Client: The target is the bacterial ribonuclease VapC: MIGLDTGFFVELLRGRLDAIEIWRQLVEGEKEAVVSCLTLFELERLSLKGAISGSEILIEGIEAVCSILWIGTPELPSQAARLSHGLGIPAFDSLILASFLAADITAVYTTDSHLESYREKGVNIIRI

The starting minibinder is: QKKLSKKELEYLKRSAQFFYQDKQGEAYREINEALEIAEEKDESKEELKEAFEEISERYPGAAKRLVERLLRRVEAFQ

Consultant: All the structures and binding effects we discuss are computed predictions, not measurements.

Client: True or false: relative to the starting design, the binder swap Phe18Asn would favor binding.

Consultant: False; it is predicted to disfavor binding greatly. Phe18, in the binder's first helix, lies against the target's Leu13, Ser53, Gly54, Ile57 and Leu58. With asparagine, no reliable bound arrangement emerges. A small polar amide is probably a poor cover for this largely greasy patch.

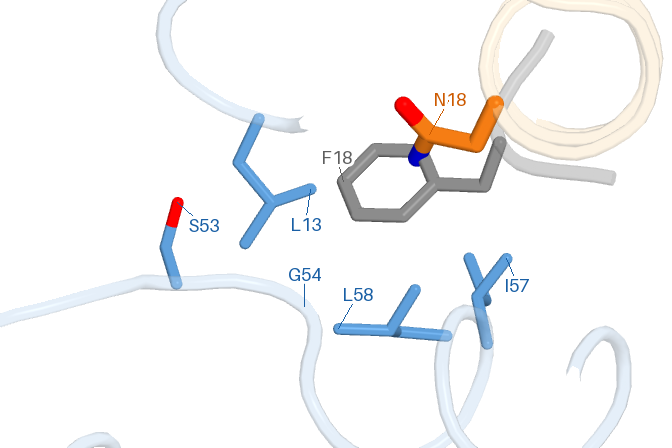
Phe18Asn, with the old side chain gray, the new one orange, and target Leu13, Ser53, Gly54, Ile57 and Leu58 blue. Here and below, any dashes link polar atoms that lie close in one sampled model; the description keeps to bonds found in a majority of the models.

Client: True or false: with Asp22Glu, the binder no longer binds as well as the starting design.

Consultant: True, it is predicted to bind less well. Asp22, in the binder's loop, rests against target Arg24. Glutamate keeps the charge but finds no steady partner, and binder Phe18 loses touch with target Gly54. The longer side chain may fit poorly here.

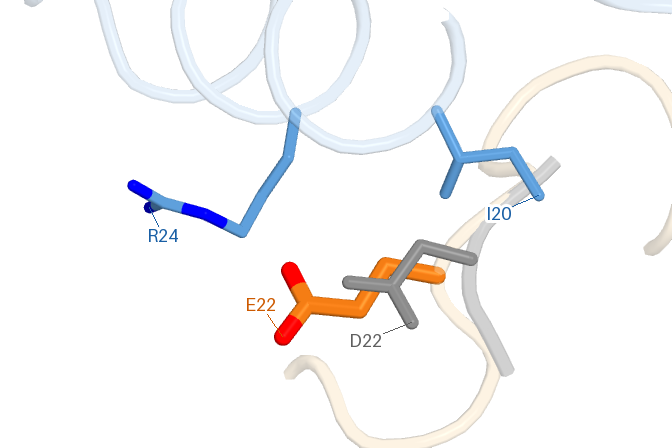
Asp22Glu beside target Ile20 and Arg24.

Client: I'm deciding whether to order the Asp22Gly mutant. Does it bind better or worse than the starting design?

Consultant: Far worse, by prediction. Glycine removes the side chain that meets target Arg24, and the binder's placement becomes uncertain. The added backbone flexibility may also loosen the loop.

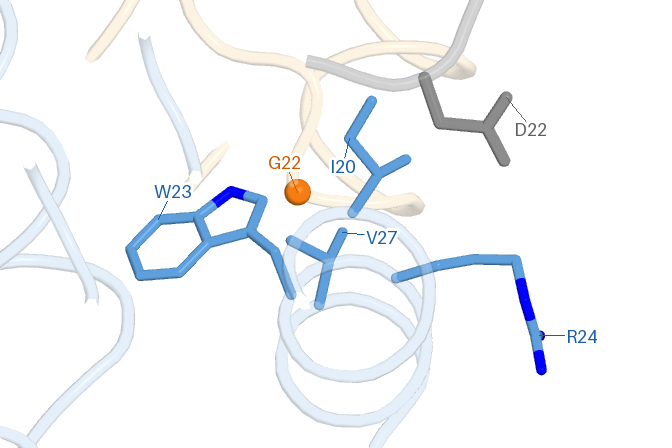
Asp22Gly laid onto the earlier design's pose, with target Ile20, Trp23, Arg24 and Val27.

Client: Should I prioritize Phe19Asp when choosing which binders to make?

Consultant: No, predicted binding falls sharply, so the starting design remains the current lead. Phe19, in the binder's first helix, contacts target Ile57, Glu60 and Gly61 and makes a backbone hydrogen bond to target Trp23. The mutant has no convincing docked position. Aspartate probably both strips away nonpolar contact and repels Glu60.

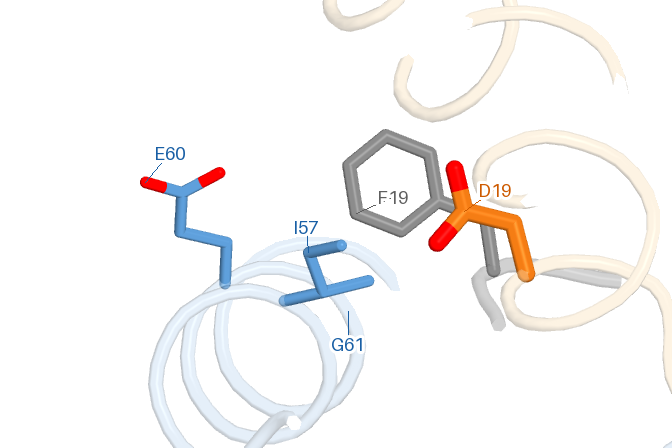
Phe19Asp with target Ile57, Glu60 and Gly61.

Client: After Ala63Lys, does the binder bind more or less avidly?

Consultant: More avidly, the predictions suggest, and this mutant becomes the current lead. Ala63, in the binder's fourth helix, shares a backbone-to-backbone hydrogen bond with target Val27. Lysine instead lies along target Val27 and Glu28, forming a salt bridge with the latter. That pairing seems to outweigh the costs: binder Asp22 now sits near the like-charged Glu28, binder Arg69 loses its contact and salt bridge with target Glu60, and binder Phe18 leaves target Gly54.

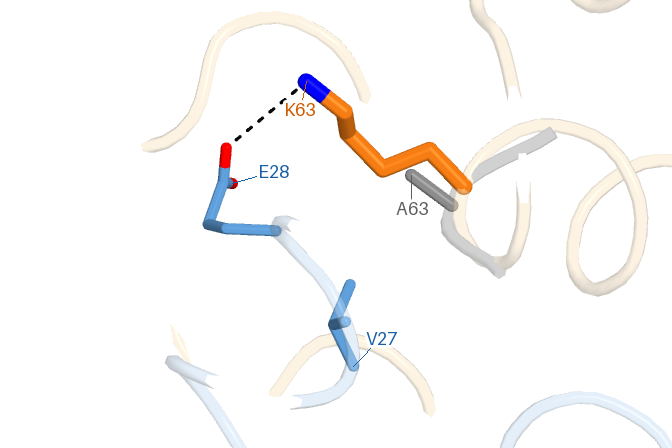
Ala63Lys beside target Val27 and Glu28.

Client: If we swap in Phe18Ile, does the binder hold onto the target any differently?

Consultant: Yes, it is predicted to hold on better, so the current lead now carries Ala63Lys and Phe18Ile. The binder's phenylalanine touches target Leu13, Ile57 and Leu58, while isoleucine keeps only Ile57 and Leu58. Binder Asp22 is no longer close to target Glu28, and binder Arg65 stops leaning on target Ala64. A compact hydrophobic side chain and less charge repulsion may help, though the contacts alone don't settle why.

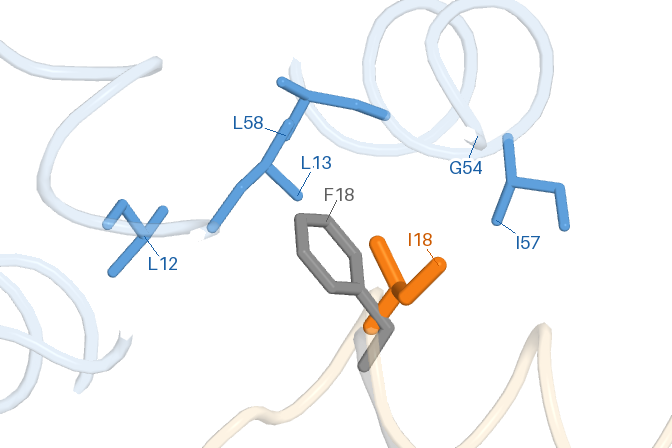
Phe18Ile with target Leu12, Leu13, Gly54, Ile57 and Leu58.

Client: True or false: relative to the current lead, Gln21Ser would favor binding.

Consultant: False; predicted binding is about the same, and the swap is not kept. Gln21, in the binder's loop, rests on target Leu12 and Trp23. Serine only grazes those and target Ile20, while binder Ile18 picks up target Leu13, which may compensate.

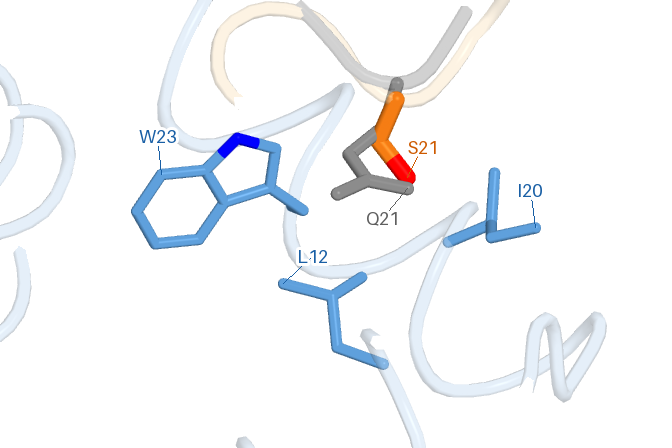
Gln21Ser near target Leu12, Ile20 and Trp23.

Client: True or false: with Ile37Leu, the binder no longer binds as well as the current lead.

Consultant: False; it is expected to bind about as well, and the lead stays unchanged. Position 37 is in the binder's second helix, where neither of these similar side chains makes lasting contact with the target.

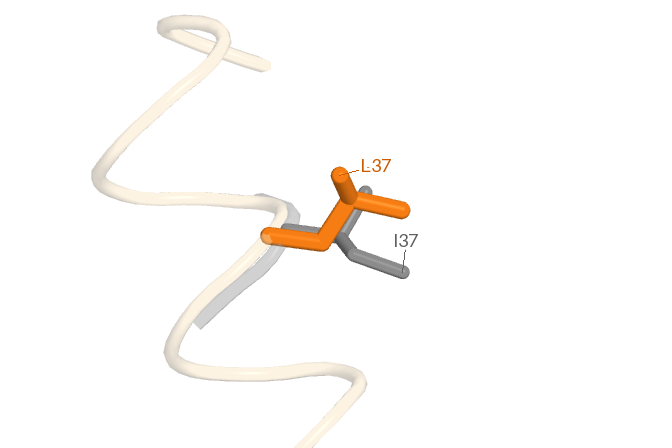
Ile37Leu, with no target residue close enough to be drawn.

Client: I'm considering ordering the Leu66Phe mutant. Does it bind better or worse than the current lead?

Consultant: Worse; predicted binding drops steeply. Leu66, in the binder's fourth helix, nestles against target Val27, Ala64 and Val65, whereas phenylalanine just brushes Ala64. Other contacts shift too: binder Phe19 trades target Ile57 and Glu60 for Val27 and Val65, binder Ala62 loses Val27, and binder Gln21 gains target Ile20. The ring is probably too bulky for this spot.

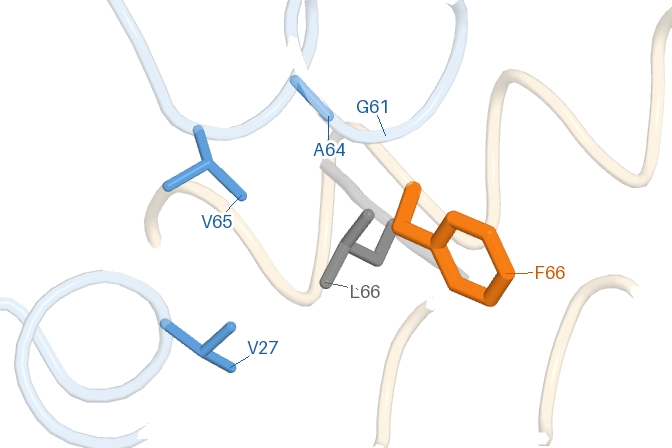
Leu66Phe with target Val27, Gly61, Ala64 and Val65.

Client: Should I prioritize a mutant combining Tyr20Ile, Gln21Pro, Asp22Glu and Leu66Val?

Consultant: No, deprioritize it; computed binding falls a long way. In the binder's loop, position 20 loses target Val27, position 22 loses target Arg24, and proline at 21 meets target Ile20 and Trp23 rather than Leu12 and Trp23. The shorter valine at 66 gives up Val27 and only skims target Ala64 and Val65. New contacts from binder Arg65 and Arg69, to target Ala64 and Glu63 respectively, apparently cannot compensate. No single swap can be blamed, although Asp22Glu is also unfavorable alone in the starting design.

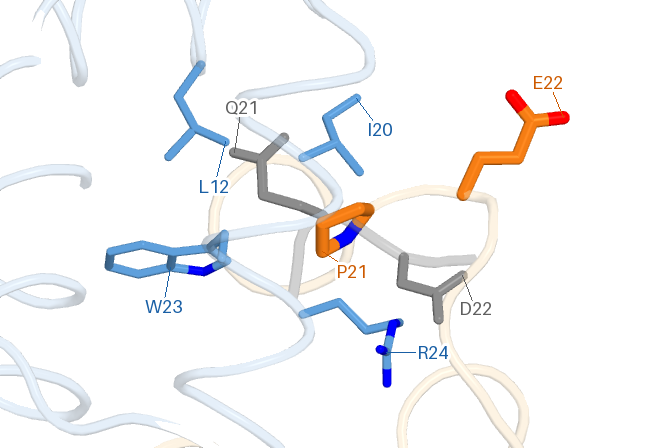
Gln21Pro and Asp22Glu with target Leu12, Ile20, Trp23 and Arg24.

Client: After Arg69Met, does the binder bind more or less avidly?

Consultant: Less avidly, as modelled. In the current lead, Arg69 on the fourth helix forms a salt bridge with target Glu63. Methionine instead touches target Glu60 and Ala64, and binder Arg65 settles against Ala64 again. Neutral contact seems a poor substitute for a positive charge beside these acidic residues.

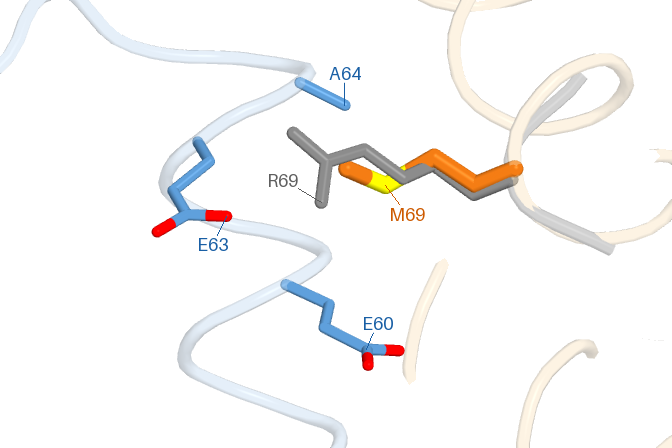
Arg69Met near target Glu60, Glu63 and Ala64.

Client: If we swap in Arg14Lys, Gln21Asn, Ala62Glu and Arg65Glu together, does the binder hold on any differently?

Consultant: Yes, its predicted hold is far weaker. In the current lead, Arg14 touches target Ile57, Gln21 meets target Leu12 and Trp23, Ala62 sits against target Val27 and Val65, and Arg65 hydrogen-bonds to the backbone of target Ala64. The mutant cannot be placed reliably. Glutamate may be too large and charged beside the valines, and its side chain cannot donate arginine's hydrogen bond, but the swaps' effects cannot be separated.

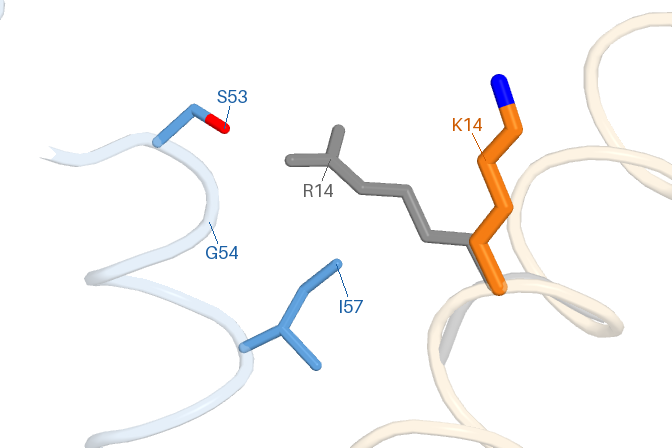
Arg14Lys, with the mutant laid onto the earlier design's pose, near target Ser53, Gly54 and Ile57.

Client: True or false: relative to the current lead, combining Arg14Lys, Ser15Pro, Ile18Lys and Asp22Leu would favor binding.

Consultant: False; it strongly disfavors predicted binding. In the lead, Arg14 and, faintly, Ser15 touch target Ile57, Ile18 covers target Ile57 and Leu58, and Asp22 meets target Arg24. The mutant yields no trustworthy complex. Proline could disrupt the first helix, and lysine at 18 would put a charge on a hydrophobic patch, though neither is tested alone.

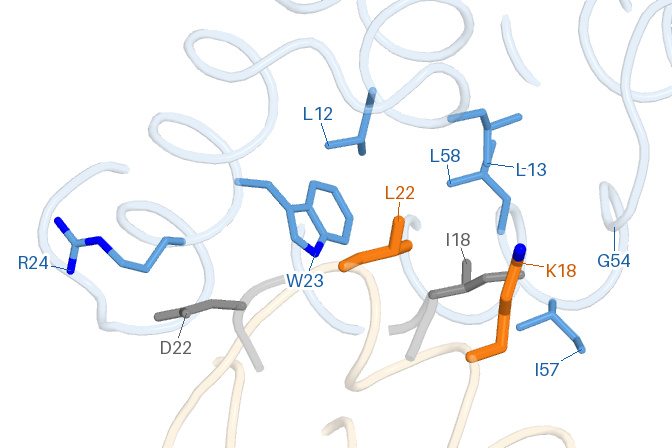
Ile18Lys and Asp22Leu with target residues including Leu13, Trp23, Arg24, Ile57 and Leu58.

Client: True or false: with Leu66Glu, the binder no longer binds as well as the current lead.

Consultant: True, it is predicted to bind far less well. Leucine's fit against target Val27, Ala64 and Val65 gives way to no dependable binding mode. Burying a carboxylate there probably costs it its surrounding water without supplying a charged partner.

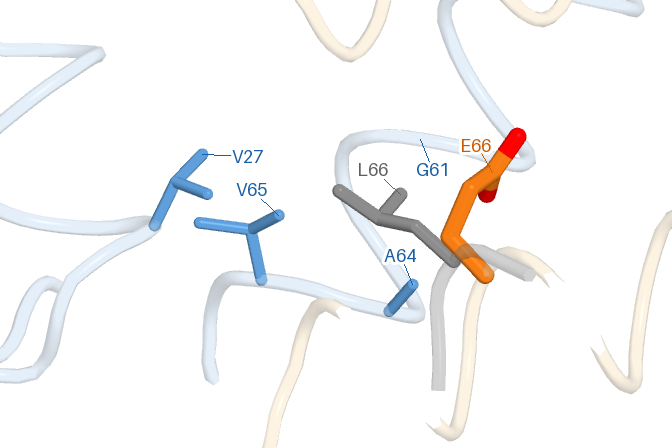
Leu66Glu with target Val27, Gly61, Ala64 and Val65.

Client: I might order the Gln21Lys mutant. Does it bind better or worse than the current lead?

Consultant: Neither; predicted binding is about the same, so the lead stands. Where the binder's glutamine meets target Leu12 and Trp23, lysine stretches across target Leu12, Leu13 and Ile20 and hydrogen-bonds to the Leu13 backbone. Binder Arg65 also rests on target Ala64 again. These gains may simply balance the loss of Trp23.

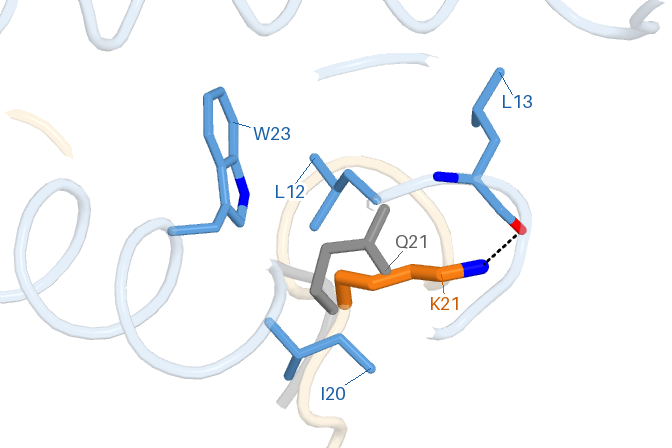
Gln21Lys beside target Leu12, Leu13, Ile20 and Trp23.

Client: Should I prioritize the mutant with Ser15Met, Tyr20Phe, Gln21Lys and Asp22Ser?

Consultant: Yes, predicted binding rises, and it becomes the current lead. In the binder's first helix, Met15 lies against target Ile57, which serine hardly reaches. In its loop, Phe20 keeps the contact with target Val27, Ser22 keeps target Arg24, and Lys21 again trades target Trp23 for Leu13 and Ile20, retaining Leu12 and hydrogen-bonding to the Leu13 backbone. Binder Arg65 regains its packing against target Ala64. Fuller coverage of Ile57 may help, but no single swap earns the credit, and Gln21Lys alone makes little difference.

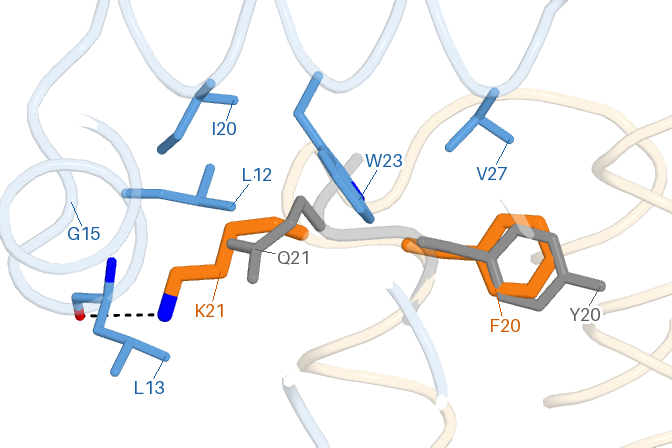
Gln21Lys and Tyr20Phe with target Leu12, Leu13, Gly15, Ile20, Trp23 and Val27.

Client: Which design is best overall?

Consultant: That one, carrying Ser15Met, Phe18Ile, Tyr20Phe, Gln21Lys, Asp22Ser and Ala63Lys. It is predicted to bind far better than the start, with a confidently modelled interface. Its sequence is: QKKLSKKELEYLKRMAQIFFKSKQGEAYREINEALEIAEEKDESKEELKEAFEEISERYPGAKKRLVERLLRRVEAFQ

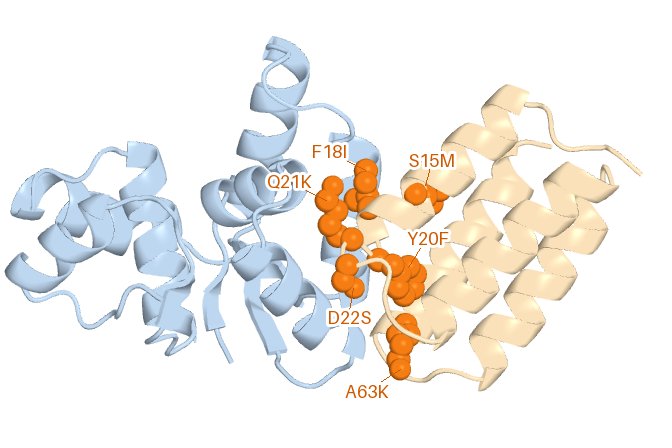
The whole final complex, with the target pale blue, the binder pale orange and side chains that differ from the start as orange spheres.

Client: So what does this target want from a binder?

Consultant: The predictions favor a hydrophobic center with positive charges alongside. On the binder's first helix, that means nonpolar side chains around target Ile57, Leu58 and Gly61: isoleucine over phenylalanine at 18, phenylalanine at 19, and possibly methionine at 15. On the fourth helix, they favor leucine at 66 against target Val27, Ala64 and Val65, with binder Lys63 and Arg69 pairing with target Glu28 and Glu63. Binder Arg73, never varied, pairs with target Glu60.

In the loop, the best design keeps an aromatic ring at 20 against target Val27. Position 21 tolerates glutamine, serine or lysine, while 22 seems to prefer a short polar side chain beside target Arg24. The predictions argue against polar or charged replacements at 18, 19 and 66, a bulky ring at 66, glycine or glutamate at 22, and giving up the positive charge at 69.